# Side-chain swaps in a minibinder against a DUF1492 protein

The target is the DUF1492 domain-containing protein from Catenibacterium mitsuokai.

Target sequence: MSRVKEQLENYRFLKERVEYLENRLVNVKAISYSSYGSTGIPKTKQDLILEKDELIKEMDETRRLVYSIKDTKLRCILCYRYLDGMTIEQVADEMNYSAHHVWKMLRDALSELENAHKCT

Starting binder: DEFARLLRDFMERFERIVRRYAASGDLDPEDFIEELAEAFNDLRISMRLAEFRRRARSGSDADENQ

Predicted structure:
Amino acid sequence: MSRVKEQLENYRFLKERVEYLENRLVNVKAISYSSYGSTGIPKTKQDLILEKDELIKEMDETRRLVYSIKDTKLRCILCYRYLDGMTIEQVADEMNYSAHHVWKMLRDALSELENAHKCT
Amino acid sequence: DEFARLLRDFMERFERIVRRYAASGDLDPEDFIEELAEAFNDLRISMRLAEFRRRARSGSDADENQ
């Protein structure tokens, strides 16, 4: 699996983790309770804020990667698939394409991103 | 429940891919394997996301210690 595809797939986990951290930050009492069930050191409110900020930075990096695609159709497909978390079938319905066609367009979009990042 | 739903969604996608390639002699067999690999990868990701959500609900149950 390419580093680009891993970065794109990770976006949904980042989003879920940020949502989790936001809920914890609103609920100070829950922060205390979740720390007691482990052998680890209790997390402070500041630790959670710093983690959330770093995850948001990673999400911004992934969005910039997707926005770097110049082809509007390929960019839209990447947005639907990886940023919005739609299945290939849902993207196909949204854009009125077949699922196979969407799969091929995703393959092309990933290839373009991988080629753009060969210099690193 | 959610695991059963994820399996049904995967099986439907698996079936659609198989039928497409069985019906057409013009499709590249390597594409078949790649499409299947993507379907398996989506199932893996969906299961991991469901686990994240399950753990978040358990961690947010405020009355566990009462």

Every structure and binding outcome here is computed, and none has been measured.

## Glu35 to Met, Phe40 to Ala

Assuming the binder acquires Glu35 to Met and Phe40 to Ala, the predicted complex is much more stable. Glu35, in the binder's second helix, hydrogen bonds to the target's His100 and rests against Trp103. Met gives up that bond but lies across Ala99, His100 and Trp103, a surface that plausibly suits a flexible, nonpolar chain. The binder's Asp31 now supplies a hydrogen bond to His100.

Position 40 has no lasting target contact as either residue, so Met35 is the likelier contributor, though it isn't tested alone. This variant becomes the running best.

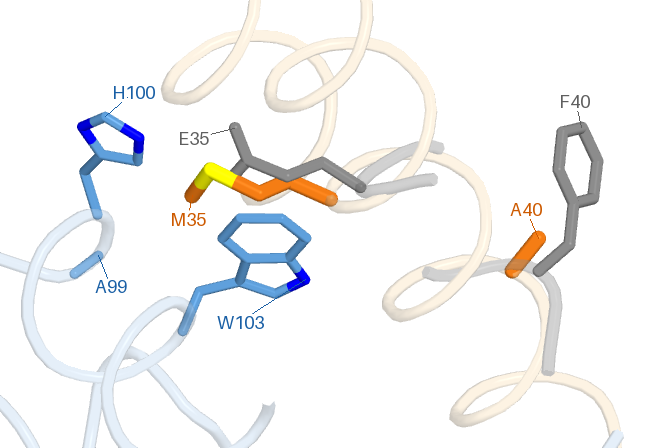
Glu35 to Met and Phe40 to Ala, shown with the target's Ala99, His100 and Trp103, with old side chains gray, new ones orange and target residues blue. The close-ups each come from a single predicted structure, whose polar contacts are dashed; the description keeps to bonds found in a majority of the models.

## Ile17 to Met, Met35 to Lys

Ile17 to Met with Met35 to Lys is predicted to weaken binding sharply. Ile17, in the first helix, only grazes the target's Glu89, while Met35 covers the patch around Trp103. The variant has no reliable pose, so there are no new contacts to read. I suspect that patch tolerates a charge poorly, but Met17 could also matter. Neither swap is kept.

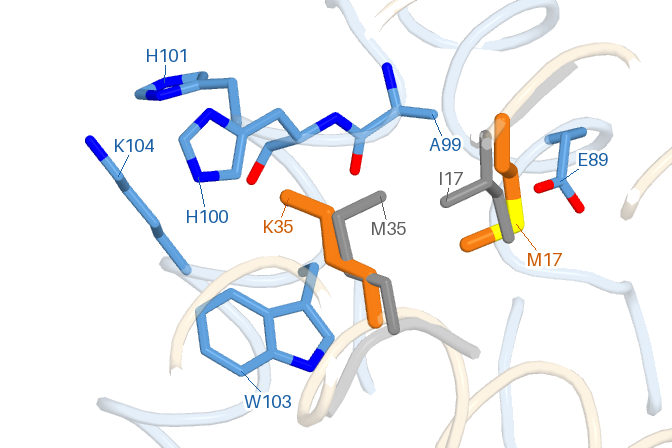
Met35 to Lys and Ile17 to Met, laid onto the earlier pose near the target's Glu89, Ala99, His100 and Trp103.

## Arg13 to Asn, Glu34 to Lys, Asn65 to Gln

Here's my read on Arg13 to Asn, Glu34 to Lys and Asn65 to Gln: a large predicted loss in affinity. The binder's Arg13 reaches from the first helix to the target's Thr87 and forms a salt bridge with Glu89. Short, neutral Asn keeps only a touch on Glu89.

Lys34 meets the target's Trp103 as Glu did, but adds positive charge to a basic neighborhood, and position 65 stays off the interface. The pose shifts, and the binder's Asp31 loses its salt bridge to Arg107. The running best stands.

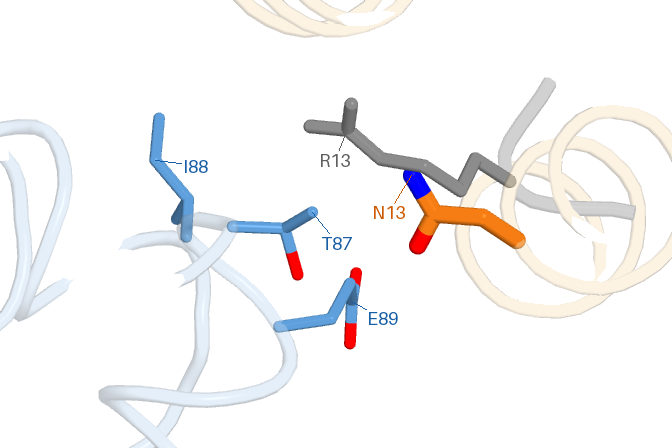
Arg13 to Asn beside the target's Thr87, Ile88 and Glu89.

## Ser46 to Asp, Asn65 to Pro

Carrying Ser46 to Asp and Asn65 to Pro, the binder is expected to bind better than the running best. Ser46, in the second helix, makes no lasting target contact, whereas Asp forms a salt bridge with the target's Arg12. Position 65, in the tail, stays clear either way. The new charge pair is the natural explanation, even though the bridge from the binder's Asp31 to Arg107 disappears. Both swaps carry forward.

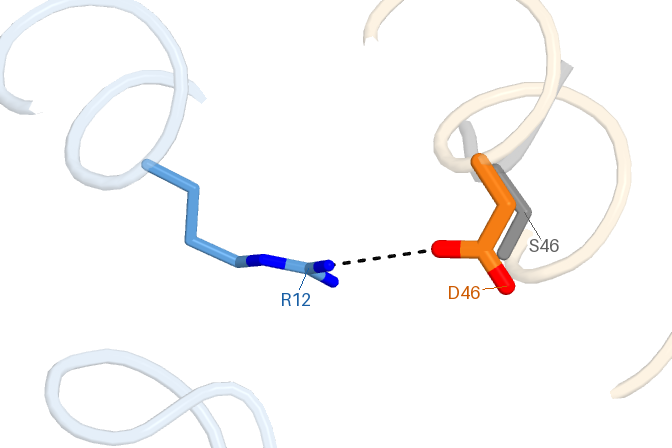
Ser46 to Asp beside the target's Arg12.

## Arg20 to Asp, Leu27 to Met, Phe52 to Met

Modelling Arg20 to Asp, Leu27 to Met and Phe52 to Met suggests better binding. Phe52, in the second helix, lies against the target's Glu16, Arg17 and Tyr20. Met trades Tyr20 for Phe13, perhaps because a flexible chain settles more easily beside that ring.

In the binder's loop, Met27 touches the target's His100 as Leu did, and position 20 remains marginal. The binder's Arg16 also gains contact with Glu89 and a salt bridge to Asp93. I can't divide the credit, and all three swaps join the running best.

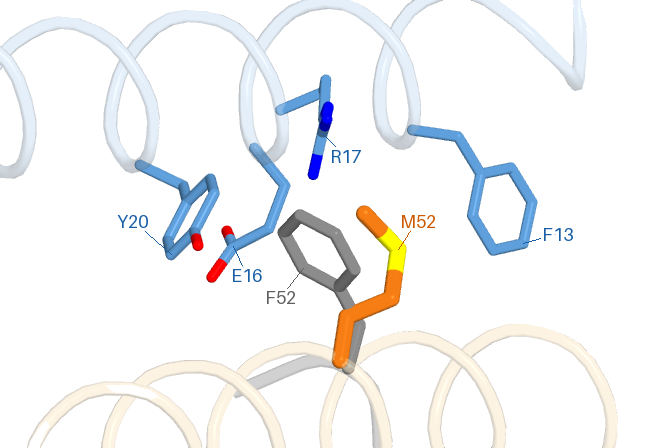
Phe52 to Met with the target's Phe13, Glu16, Arg17 and Tyr20.

## Asp20 to Phe, Glu38 to Gln

As for Asp20 to Phe and Glu38 to Gln, the binder ends up with weaker predicted binding. Glu38, midway along the second helix, bridges the target's Lys5 and Arg81 and touches Ile88. Neutral Gln keeps just a hydrogen bond to Lys5, and the pose shifts.

Phe20 reaches the target's His100 and the binder's Asp31 regains Arg107, but these apparently don't make up the difference. Glu38's charge seems worth having despite the target's like-charged Glu9 nearby. The variant is dropped.

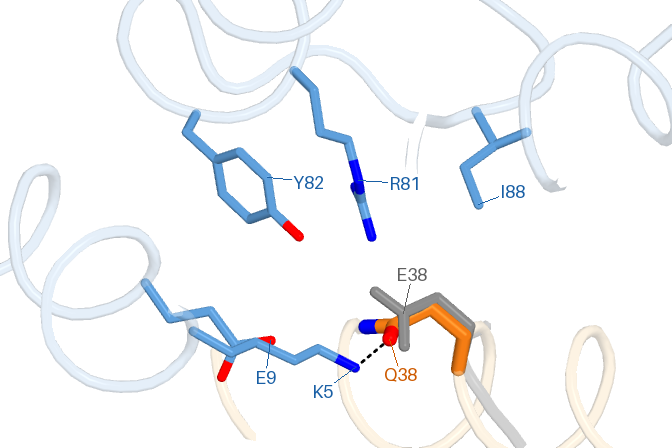
Glu38 to Gln among the target's Lys5, Glu9, Arg81, Tyr82 and Ile88.

## Arg48 to Thr, Arg57 to Ala, Ser58 to Asn

With Arg48 to Thr, Arg57 to Ala and Ser58 to Asn, the modelled complex is about as stable as before. Thr48 touches the target's Phe13 just as Arg did, so that contact seems to need neither length nor charge. Binder positions 57 and 58 stay off the interface. The running best is unchanged.

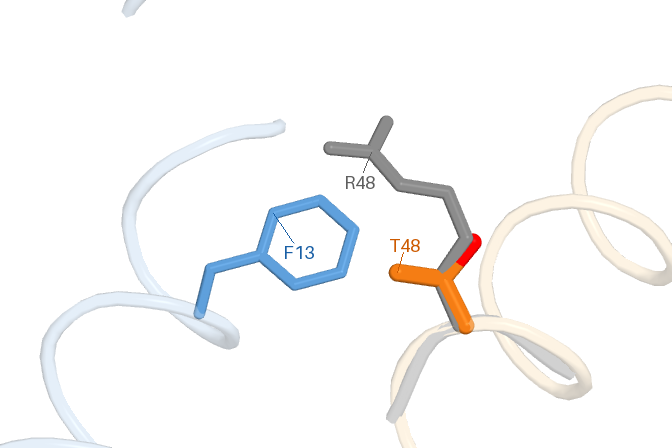
Arg48 to Thr beside the target's Phe13.

## Met27 to Gln, Asp31 to Asn, Glu38 to Lys

Met27 to Gln, Asp31 to Asn and Glu38 to Lys together greatly weaken predicted binding. In the running best, Met27 touches the target's His100, Asp31 hydrogen bonds to it, and Glu38 pairs with Lys5 and Arg81. No dependable pose emerges for the variant. Putting Lys between two positive target residues is the obvious suspect, though the other swaps may contribute. None is kept.

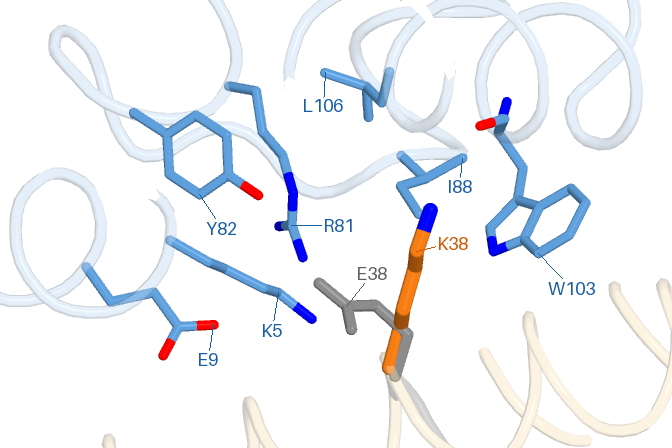
Glu38 to Lys, laid onto the earlier pose near the target's Lys5, Glu9, Arg81, Ile88 and Trp103.

## Ala62 to Pro, Asp63 to Gly, Glu64 to Leu

My read on Ala62 to Pro, Asp63 to Gly and Glu64 to Leu: probably no real difference in computed affinity. These residues near the binder's C-terminus previously had no stable contacts. Now Pro62 meets the target's Tyr20, Gly63 brushes Arg17, and Leu64 lies against Phe13, Leu14 and Arg17.

The binder's Asp61 also bridges to Arg17, and Pro65 reaches Phe13 while Met52 loses it. The contacts don't explain why so much added interface brings no gain. The running best stays.

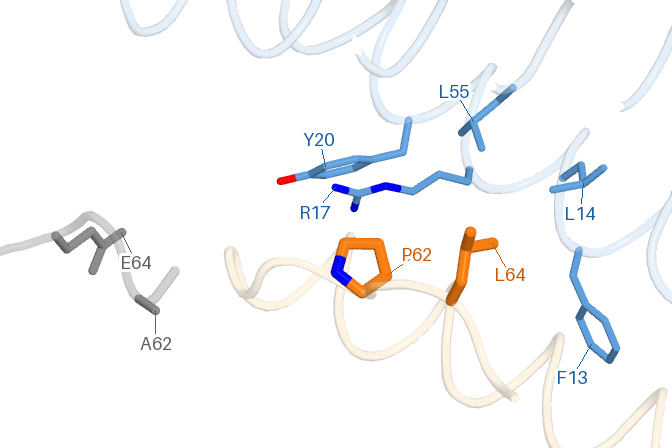
Glu64 to Leu and Ala62 to Pro near the target's Phe13, Leu14, Arg17 and Tyr20, with the old binder laid onto the new pose.

## Ser58 to Asn, Asp63 to Gly

Carrying Ser58 to Asn and Asp63 to Gly, the binder is predicted to bind like the running best. Both positions lie late in the second helix and hold no target contact before or after, which fits the flat result. The swaps aren't adopted.

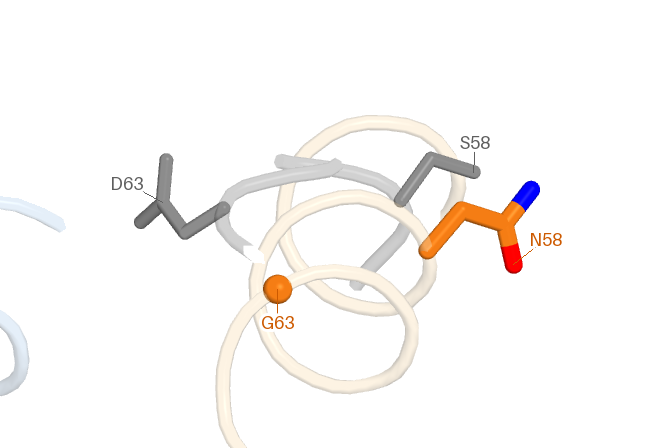
Asp63 to Gly and Ser58 to Asn, with no target residue close enough to draw.

## Arg13 to Pro, Ala56 to Leu

Modelling Arg13 to Pro and Ala56 to Leu points to much poorer binding. Pro13 still touches the target's Glu89, but the salt bridge and the Thr87 contact are gone. Proline also lacks the backbone NH that a helix needs, so it may distort the first helix. Leu56 meets the target's Tyr20 just as Ala did, which makes position 13 the likelier cause. Both swaps are discarded.

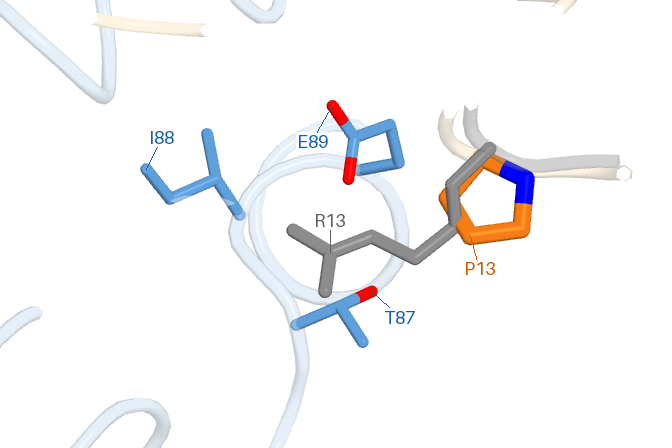
Arg13 to Pro beside the target's Thr87, Ile88 and Glu89.

## Asp31 to Leu, Glu38 to Tyr, Arg53 to Ala

As for Asp31 to Leu, Glu38 to Tyr and Arg53 to Ala, the binder comes out far weaker in the prediction. Leu31 stays against the target's His100 and Trp103 but can't make Asp's hydrogen bond. Tyr38 touches Arg81, Ile88, Trp103 and Leu106, at the cost of Glu's salt bridges. Ala53 hardly reaches the target's Glu16, which Arg paired with. Nonpolar contact seems a poor substitute for these polar partnerships, and the running best holds.

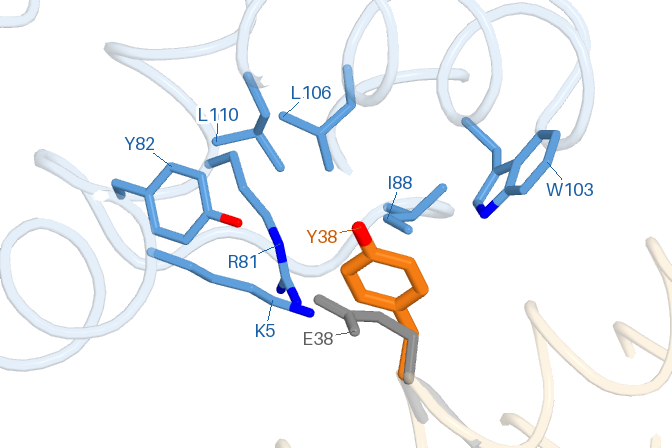
Glu38 to Tyr among the target's Lys5, Arg81, Ile88, Trp103 and Leu106.

## Met35 to Glu, Met52 to Phe

If the binder takes Met35 to Glu and Met52 to Phe, the complex is expected to be much less stable. Both restore starting residues. Glu35 recovers its hydrogen bond to the target's His100 but leaves Ala99, and Phe52 loses the target's Phe13.

The binder's Asp31 exchanges its His100 hydrogen bond for a bridge to Arg107, and its Arg13 lets go of Thr87. Lost nonpolar coverage is a plausible cause, and both methionines stay.

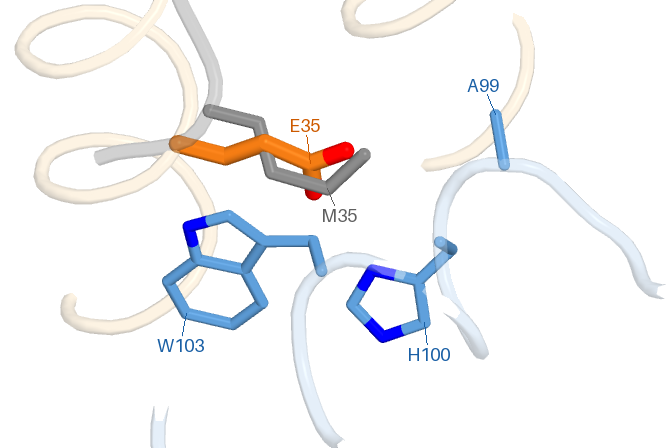
Met35 to Glu with the target's Ala99, His100 and Trp103.

## Met35 to Glu, Asp46 to Ser

Met35 to Glu with Asp46 to Ser weakens computed binding by a wide margin. Glu35 again leaves the target's Ala99, and Ser46 gives up the salt bridge to Arg12. The binder's Asp31 and Arg13 change partners or lose contact as in the previous variant, and its Arg16 moves its bridge from Asp93 to Glu89. Two large losses sharing Glu35 strengthen the case for Met there, though each has a companion swap. The running best remains.

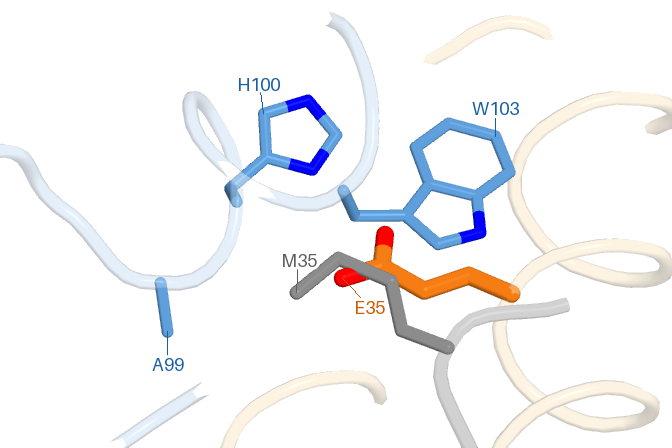
Met35 to Glu beside the target's Ala99, His100 and Trp103.

## Arg13 to Met, Glu38 to Asp, Asn41 to Arg

Here's my take on Arg13 to Met, Glu38 to Asp and Asn41 to Arg: a steep drop in predicted affinity. Met13 touches the target's Glu89 without a salt bridge and loses Thr87. Asp38 keeps the bridge to Lys5 and hydrogen bonds to Trp103, but loses Arg81 and Ile88, suggesting that reach matters alongside charge.

Arg41 turns Asn's hydrogen bond with the target's Glu9 into a salt bridge and touches Met1. Even with further new polar contacts elsewhere, that doesn't rescue the variant, which is set aside.

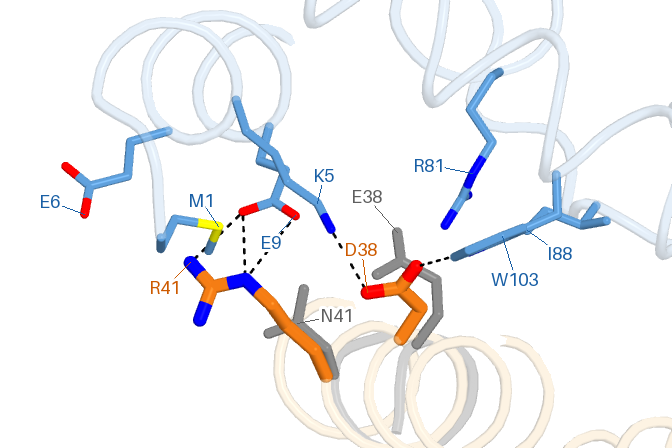
Glu38 to Asp and Asn41 to Arg near the target's Met1, Lys5, Glu9, Arg81, Ile88 and Trp103.

## Leu43 to Phe, Ala62 to Pro

With Leu43 to Phe and Ala62 to Pro on board, the binder should, by prediction, match the running best. Position 43, in the second helix, engages the target as neither residue. Pro62 again picks up the target's Tyr20 with no evident benefit, so this peripheral contact seems to matter little. Neither swap carries forward.

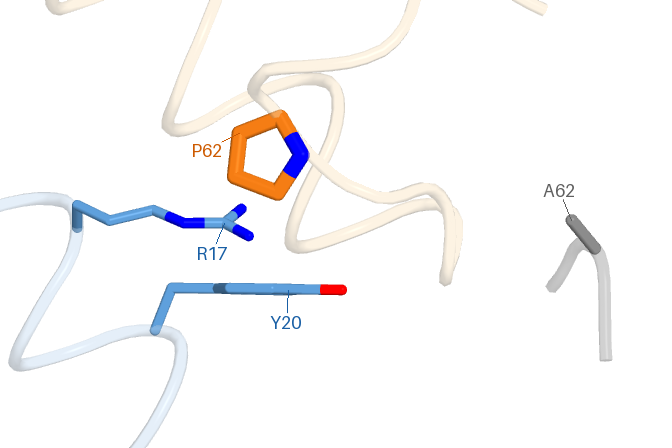
Ala62 to Pro near the target's Arg17 and Tyr20, with the old binder laid onto the new pose.

## Asp31 to Glu, Met35 to Arg, Leu49 to Met

Modelling Asp31 to Glu, Met35 to Arg and Leu49 to Met indicates poorer binding. Glu31 preserves Asp's contacts, and Met49 meets the target's Arg12, Phe13 and Glu16 as Leu did. Arg35 keeps Trp103 and bridges to Glu89, but leaves Ala99 and His100.

The binder's Met27 also loses His100, and Met52 loses the target's Arg17. A new salt bridge apparently doesn't repay the lost packing, so the running best stands.

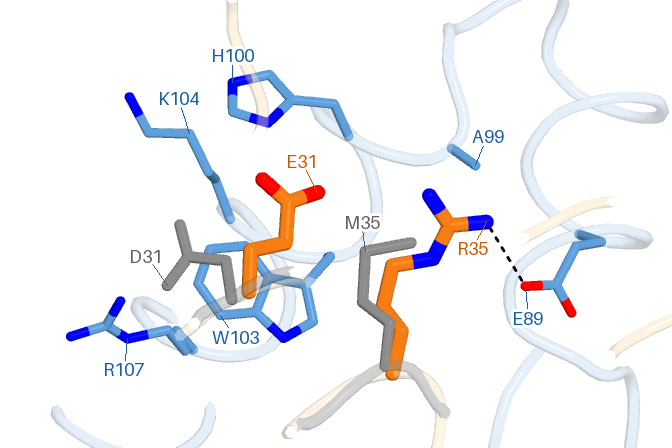
Met35 to Arg and Asp31 to Glu near the target's Glu89, Ala99, His100, Trp103 and Arg107.

## Arg16 to Gln, Met27 to Val

As for Arg16 to Gln and Met27 to Val, the binder ends up binding less well in the model. The binder's Arg16 touches the target's Glu89 and bridges to Asp93, while shorter, neutral Gln holds neither. Val27 still touches His100, so the lost charge pair is the more visible explanation. Neither swap is kept.

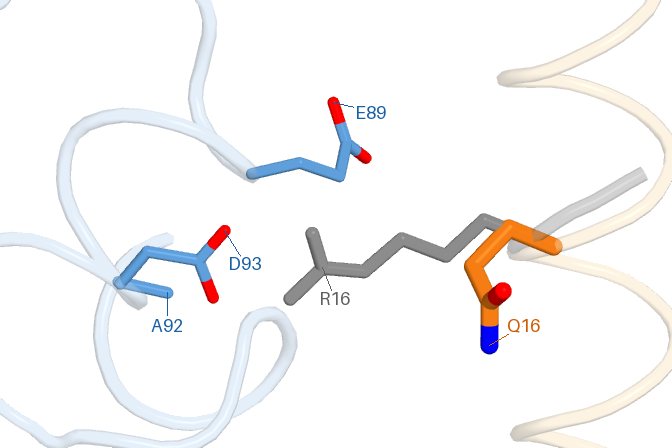
Arg16 to Gln near the target's Glu89, Ala92 and Asp93.

## What this target wants from a binder

The overall best design carries Arg20 to Asp, Leu27 to Met, Glu35 to Met, Phe40 to Ala, Ser46 to Asp, Phe52 to Met and Asn65 to Pro. It has a confidently modelled interface and is predicted to bind far better than the start.

Final binder: DEFARLLRDFMERFERIVRDYAASGDMDPEDFIEMLAEAANDLRIDMRLAEMRRRARSGSDADEPQ

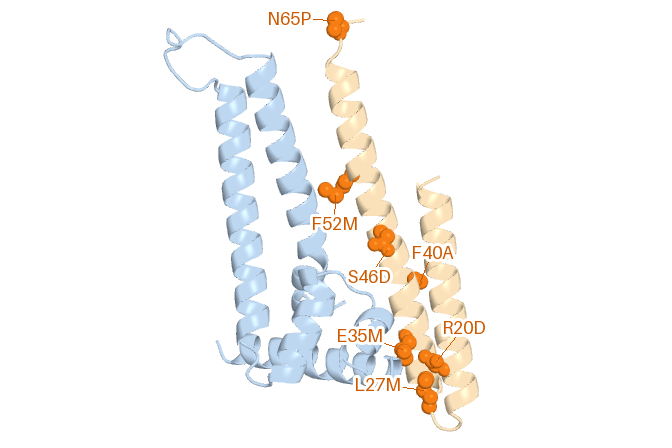
The whole final complex, with the target pale blue, the binder pale orange and side chains that differ from the start as orange spheres.

Every variant combines swaps, so the preferences at single positions are inferences. The predictions favor Met at binder position 35, across the target's Ala99, His100 and Trp103, flanked by Met27 and a hydrogen-bonding Asp31. They also favor nonpolar coverage of the target's Phe13, supplied in this design by the binder's Ile45, Leu49 and Met52.

Around those patches, they favor charges that match and can reach. The binder's Glu38 pairs with the target's Lys5 and Arg81, and Asp46 with Arg12. The binder's Arg13 and Arg16 pair with Glu89 and Asp93. Asp42 and Arg53 add bridges to the target's Arg81 and Glu16, though their individual worth is unsettled.

The predictions argue against a charged residue at binder position 35, against losing Arg13, and against neutralizing, reversing or shortening Glu38. Position 48 tolerates a smaller side chain, and extra contacts from the binder's C-terminal end bring no predicted gain.